# Designing a minibinder against a cyanobacterial glutaredoxin

Our target is glutaredoxin from unclassified Cyanobacteriota: MTTTTDPQALEAEILSEITTHKICAFTKGSKAMPRCGFTMQLKQFFDNLGYPYEFVDVLENMEKRDKLSQMTNWPTLPKVFIGGKFYGDTDILDEMVANGDLETLLKATFDGEAPAQS

We start from this minibinder: SPSEKAVEEVVRQLAEVKNDPDREKKVREILEELAKKVSLAANFIALRERLNERFPGLEDQEFKRLAMTTIHELIREKRRQQ

The predicted pose of the binder on its target:
């Protein structure tokens, strides 16, 4: 969807997406059709964790990408949000796996529910 | 906690160089010193929150972007060394 010209509407859309989905990443390509190696890597990462997650494909939406960069002060995609907070990209998530912090965060974010076995 | 104190001290140091003509280099040096004490990736959320609290205005956006971009670069550089 291209809601295209109102910056305040675009920010509200982004905020809705990151509050609606406990794990929400803005990516190049969708879960069904990743268009970048980082998107594929992130998909594999979250598929292995088993918690529900969403990708919002922003490859063709430069206004939304610019707004996300403004909101996060972060230069690159993917942009990962968990519990409405920004967690950067796979580099930060990999460190959080290594030190156990991601498991703690996800348990808290999902109220202690175990991940689905898919 | 030691990590929280280190993050708070670094944010204070960053404020001291915000208007320095050589701030790009000094921001990197400050963040490199923090990276010797703590993992930047593990403390990413705390750093981001404190930067947003300390530099809340539109006039601060360029400086916040410099700090966050530098954090990003240092995290990526550490990953390449491994």
């Amino acid at each position: 969807m291209t809601t295209t010209t109102d910056p305040q509407a675009l920010e509200a859309e982004i905020l809705s997406e990151i509050t609606t989905h406990k794990i929400c990443a803005f990516t190049k390509g969708s879960k069904a059709m990743p268009r970048c190696g980082f998107t594929m890597q992130l998909k594999q990462f979250f598929d292995n964790l088993g918690y529900p997650y969403e990708f919002v494909d922003v490859l063709e939406n430069m206004e939304k990408r610019d707004k996300l960069s403004q909101m996060t002060n972060w230069p690159t995609l993917p942009k990962v949000f968990i519990g409405g907070k920004f967690y950067g990209d796979t580099d930060i998530l990999d460190e959080m796996v290594a030190n156990g912090d991601l498991e703690t965060l996800l348990k808290a974010t999902f109220d202690g529910e175990a991940p689905a076995q898919s | 906690s030691p990590s929280e104190k280190a993050v708070e001290e670094v944010v204070r140091q960053l404020a001291e160089v915000k208007n320095d003509p050589d701030r790009e280099k000094k921001v990197r040096e400050i963040l490199e010193e923090l990276a010797k004490k703590v993992s930047l990736a593990a403390n990413f959320i705390a750093l981001r929150e404190r930067l947003n609290e300390r530099f809340p205005g539109l006039e601060d956006q360029e400086f916040k972007r410099l700090a966050m971009t530098t954090i990003h670069e240092l995290i990526r550089e550490k990953r390449r060394q491994q």

Every structure and every effect on binding described here is predicted by computation rather than measured.

## Helices 3 and 4 along the target surface

We begin with R65D, in the binder's helix 4, and the swap is predicted to be tolerated. Arg65 only grazes the target's Asn73, whereas aspartate forms a hydrogen bond with it. The new bond brings no clear gain, so the starting design remains the parent, our best design so far.

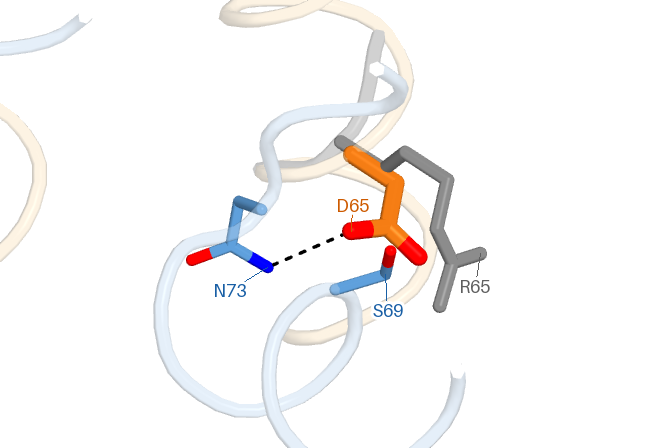
R65D beside target Ser69 and Asn73, with the old side chain gray, the new one orange and target residues blue. Here and below, any dashes link polar atoms that lie close in one sampled model; the description keeps to bonds found in a majority of the models.

Next we pair R48M in helix 3 with H72W in helix 4, and the modelled interaction gets weaker. Arg48 hydrogen-bonds to the target backbone at Met71 and Thr72, which methionine's side chain cannot do. Tryptophan keeps histidine's contacts with target Trp74 and Pro75 and adds Thr76. We might suspect the lost bonds, but this variant cannot separate the swaps.

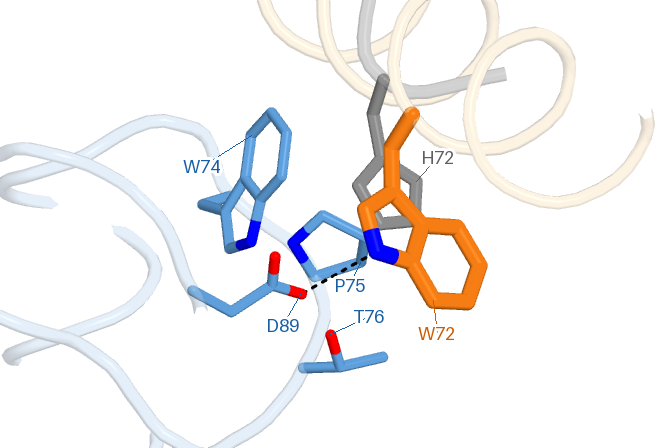
H72W with target Trp74, Pro75, Thr76 and Asp89.

I45L in helix 3, together with R79K in helix 4, is predicted to be tolerated. Leucine rests against the target's Tyr87 as isoleucine does. Lysine keeps the salt bridge to target Asp94, though it merely touches Asp91, where arginine also makes a bridge. The chemistry is largely conserved, and we keep the parent.

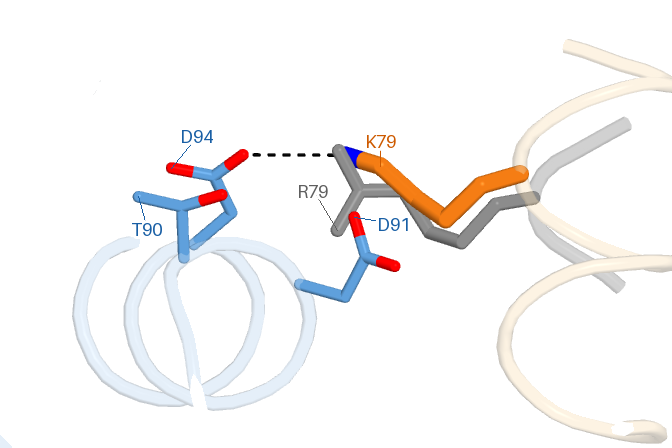
R79K with target Thr90, Asp91 and Asp94.

What about I45P? This swap is predicted to be damaging. Proline retains target Tyr87 and adds Lys85, and new contacts appear elsewhere, while the binder's His72 leaves target Pro75. These contacts do not readily explain the result.

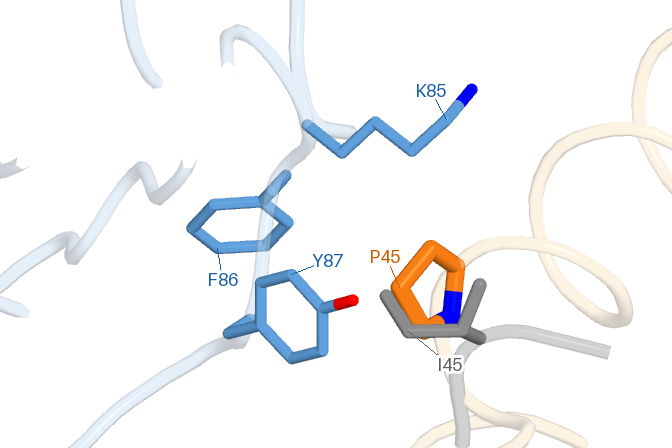
I45P with target Lys85, Phe86 and Tyr87.

With F44L, next door in helix 3, the modelled interaction weakens. Phe44 lies across a largely hydrophobic target patch of Trp74, Phe86, Tyr87, Gly88 and Ile92. In this parent, leucine reaches only Trp74 and Ile92, and a new salt bridge from binder Arg76 to target Asp89 apparently fails to compensate.

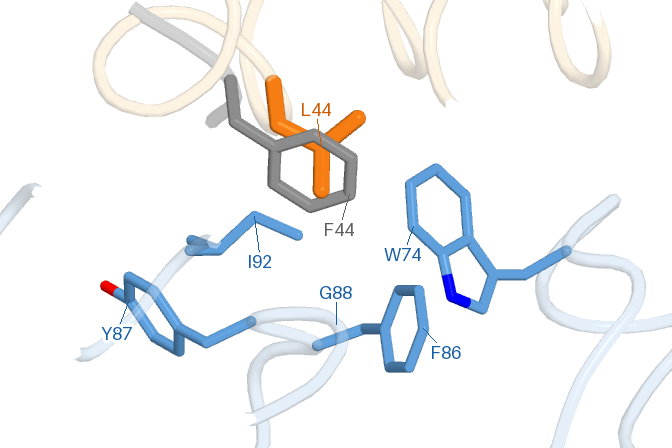
F44L with target Trp74, Phe86, Tyr87, Gly88 and Ile92.

One helical turn along, R48S is predicted to be damaging. Serine gives up the backbone bonds to target Met71 and Thr72, along with the contact with Phe86. Other hydrogen bonds form, including one from binder Asn52 to target Asn73, but serine seems too short to do arginine's job.

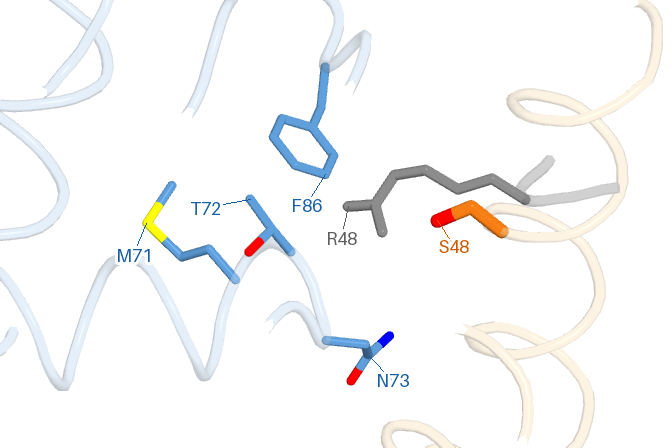
R48S with target Met71, Thr72, Asn73 and Phe86.

Back in helix 4, R79V makes the modelled interaction weaker. Short, uncharged valine loses the salt bridges to target Asp91 and Asp94 and only brushes Asp91. Since the variant with lysine holds up, a long, positive side chain probably suits this acidic surface.

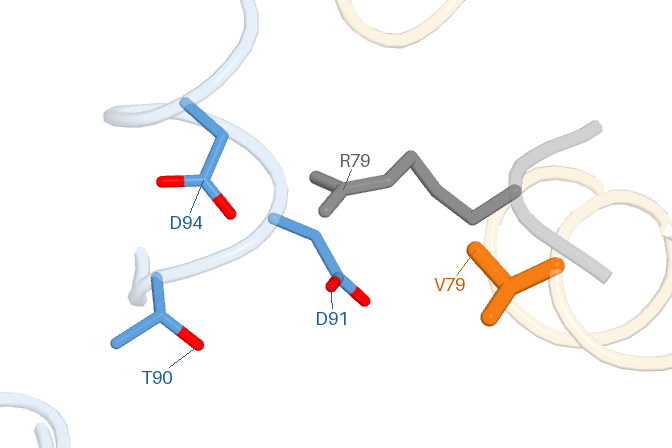
R79V with target Thr90, Asp91 and Asp94.

## The loop before helix 3 and the polar rim

Now we combine A42S, in the binder loop before helix 3, with I45P. The pair is predicted to be advantageous, and both swaps enter the parent. Where alanine hardly reaches the target, serine hydrogen-bonds to its Asn99 and Asp101, and binder Ser39 also bonds to Asn99. Proline again meets target Lys85 and Tyr87. Elsewhere, binder His72 gains a hydrogen bond to target Asp91, while binder Arg48 releases target Thr72 and binder Glu49 loses its salt bridge to target Lys85.

Remember that I45P alone is predicted to be damaging. Serine therefore makes the difference when proline is present, plausibly by anchoring the loop. We cannot say whether proline helps serine in return.

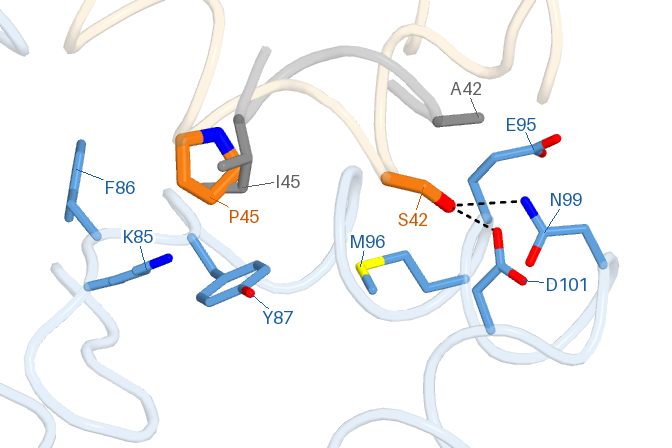
A42S and I45P with target residues including Lys85, Tyr87, Asn99 and Asp101.

On this new parent, N52K in helix 3 weakens the modelled interaction. Asparagine lightly touches the target's Asn73, and lysine finds no lasting partner. So small a change in contact leaves the outcome mostly unexplained.

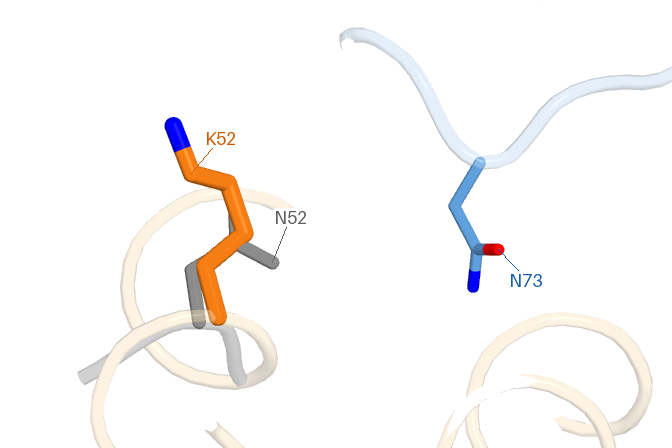
N52K with target Asn73.

Take K78I and R79M together, in helix 4, and the modelled interaction gets much weaker. Lys78 forms a salt bridge with target Glu95, whereas isoleucine makes no stable contact. Methionine keeps arginine's contact with target Asp94 and adds Glu95. Removing both positive charges beside an acidic helix is a likely cause, though we cannot apportion the blame.

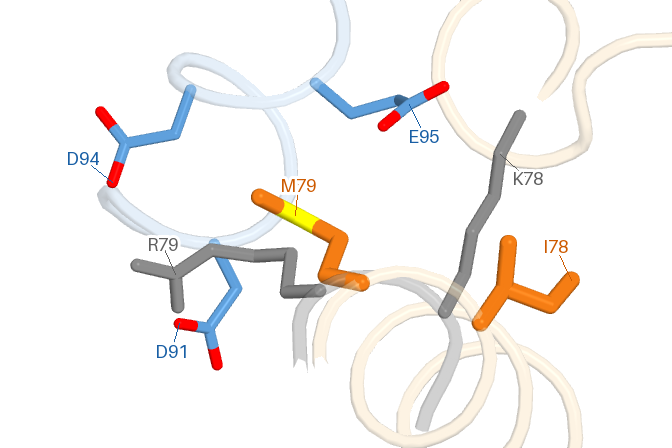
K78I and R79M with target Asp91, Asp94 and Glu95.

The single swap K78Y is predicted to be damaging. Tyrosine still lies against target Glu95 but cannot form the salt bridge. That suggests the charge matters here, beyond simply filling the space.

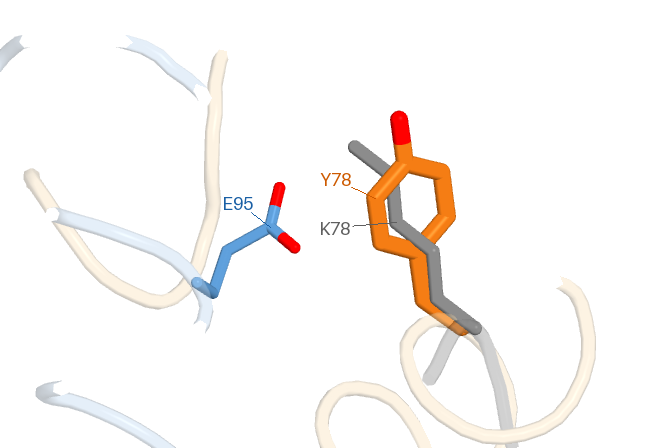
K78Y with target Glu95.

In the binder loop, A41K with S42N is predicted to be severely damaging. Lysine trades alanine's contact with target Ile92 for Asp91. Asparagine keeps a hydrogen bond to target Asn99 but loses Asp101, and binder Ser39 loses its own bond to Asn99. Larger side chains may unseat the loop, although either swap could be responsible.

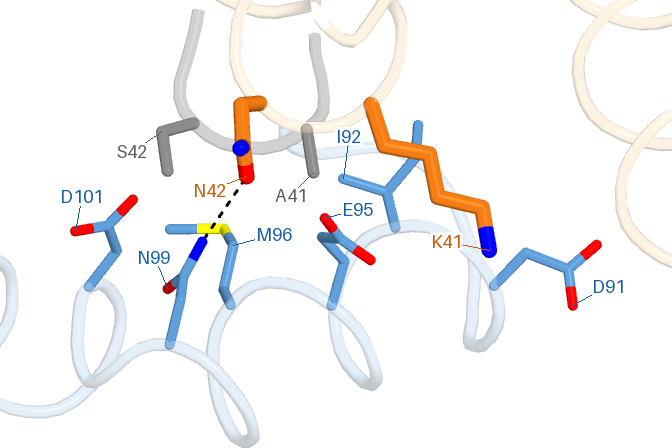
A41K and S42N with target residues including Ile92, Glu95, Asn99 and Asp101.

When we combine S42D with K78N, the modelled interaction becomes far weaker. The parent links these positions to target Asn99, Asp101 and Glu95, but the variant cannot be placed reliably on the target, so we have no new contacts to read. Chemistry suggests that aspartate could repel Asp101, while asparagine lacks the charge to pair with Glu95.

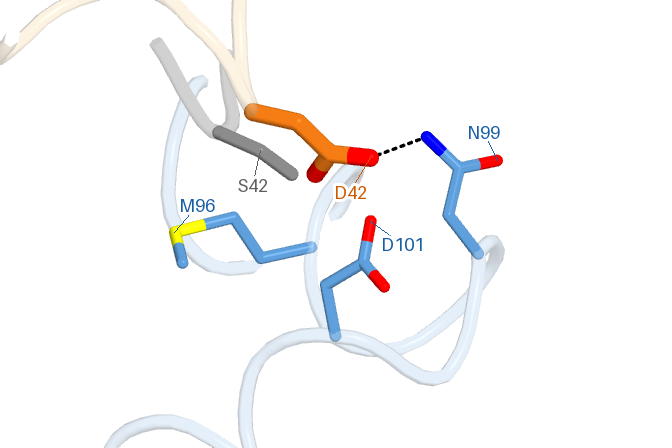
S42D with target Met96, Asn99 and Asp101.

## Helix 3 and its adjoining loop

We return to F44L, now on the parent carrying Ser42 and Pro45. The modelled interaction gets stronger, and we carry Leu44 forward. This time leucine holds target Trp74, Phe86 and Tyr87, giving up Ile92. Meanwhile binder Arg48 regains contact with target Thr72, and binder Ile75 meets target Asp91.

Notice that the same swap has opposite outcomes in different parents. Perhaps the neighboring swaps seat helix 3 so that the smaller side chain can now reach the aromatic patch.

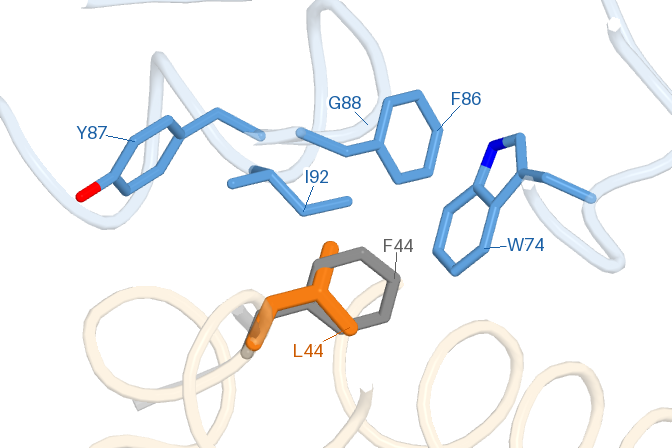
F44L amid target Trp74, Phe86, Tyr87, Gly88 and Ile92.

Then comes R48H, which is predicted to be advantageous and joins the parent. Histidine preserves arginine's hydrogen bond to the backbone of target Met71, which methionine and serine both lose, and it stays against Thr72 and Phe86. Binder Asn52 now bonds to target Asn73 and the Met71 backbone, and binder Pro45 reaches target Phe86. A more compact hydrogen-bond donor may let its neighbors settle closer.

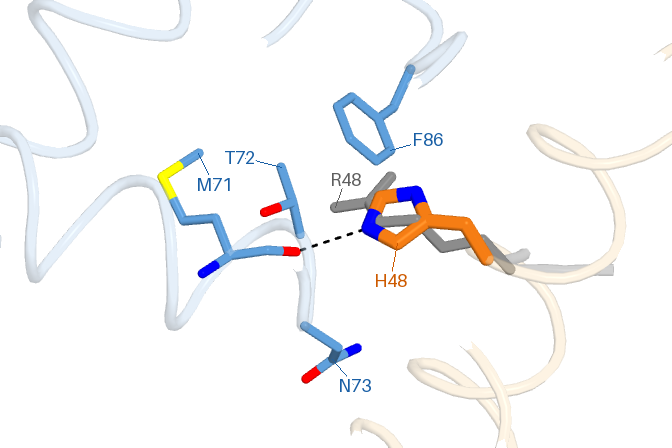
R48H with target Met71, Thr72, Asn73 and Phe86.

E49D, also in helix 3, leaves the modelled interaction about the same. Either acid forms a salt bridge with target Lys85, so the shorter reach seems sufficient. Binder His48 adds a bond to the backbone of target Thr72 without clear benefit, and the parent keeps Glu49.

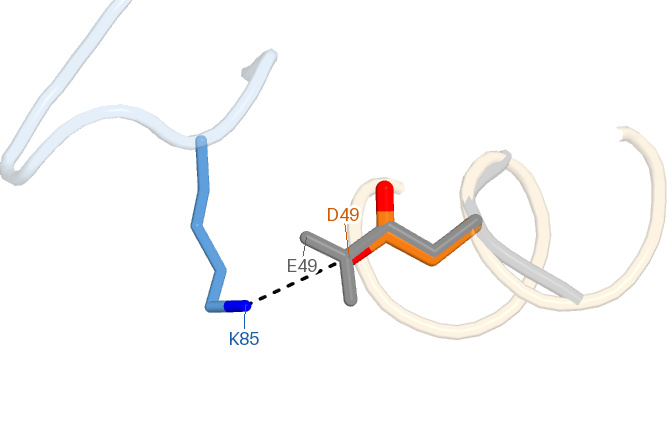
E49D with target Lys85.

With S42Q in the loop, the modelled interaction gets much weaker. Glutamine bonds to target Asp101 but loses Asn99, and the binder's Ser39 and Asn52 lose their hydrogen bonds to the target too. The longer side chain probably displaces the loop, with effects that travel along helix 3.

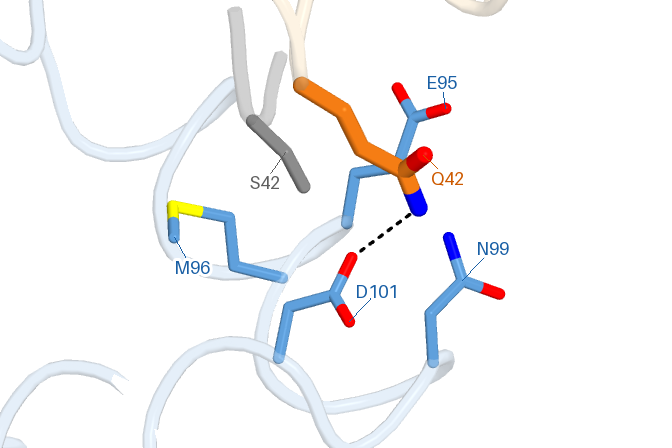
S42Q with target Glu95, Met96, Asn99 and Asp101.

## The whole interface

Our best design carries A42S, F44L, I45P and R48H. Its interface is modelled with confidence, and its predicted interaction is far stronger than that of the starting design.

Here is its sequence: SPSEKAVEEVVRQLAEVKNDPDREKKVREILEELAKKVSLASNLPALHERLNERFPGLEDQEFKRLAMTTIHELIREKRRQQ

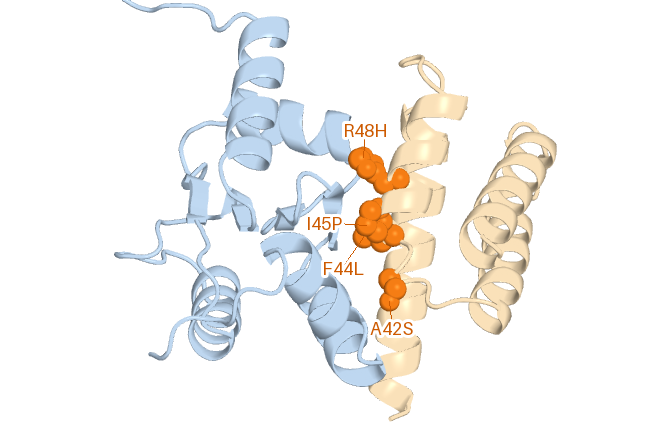
The final complex, with the target pale blue, the binder pale orange and side chains that differ from the start as orange spheres.

So what does this target want from a binder? At the center, the predictions favor hydrophobic cover for the target's Trp74, Phe86 and Tyr87, supplied by binder Leu44, Pro45 and Met68. These choices depend on context: proline is favored only alongside Ser42, and leucine only once both are present. Beside them, binder position 48 does best with a donor that reaches the backbone of target Met71, preferably histidine, supported by Asn52. Either acid serves at binder position 49, opposite target Lys85.

At the rim, the predictions favor a small hydrogen-bonding serine at binder position 42, facing target Asn99 and Asp101, and long, positive side chains at binder positions 78 and 79, facing the target's acidic helix. They argue against larger or acidic residues at 42, methionine or serine at 48, lysine at 52, and removing the charge at 78 or 79.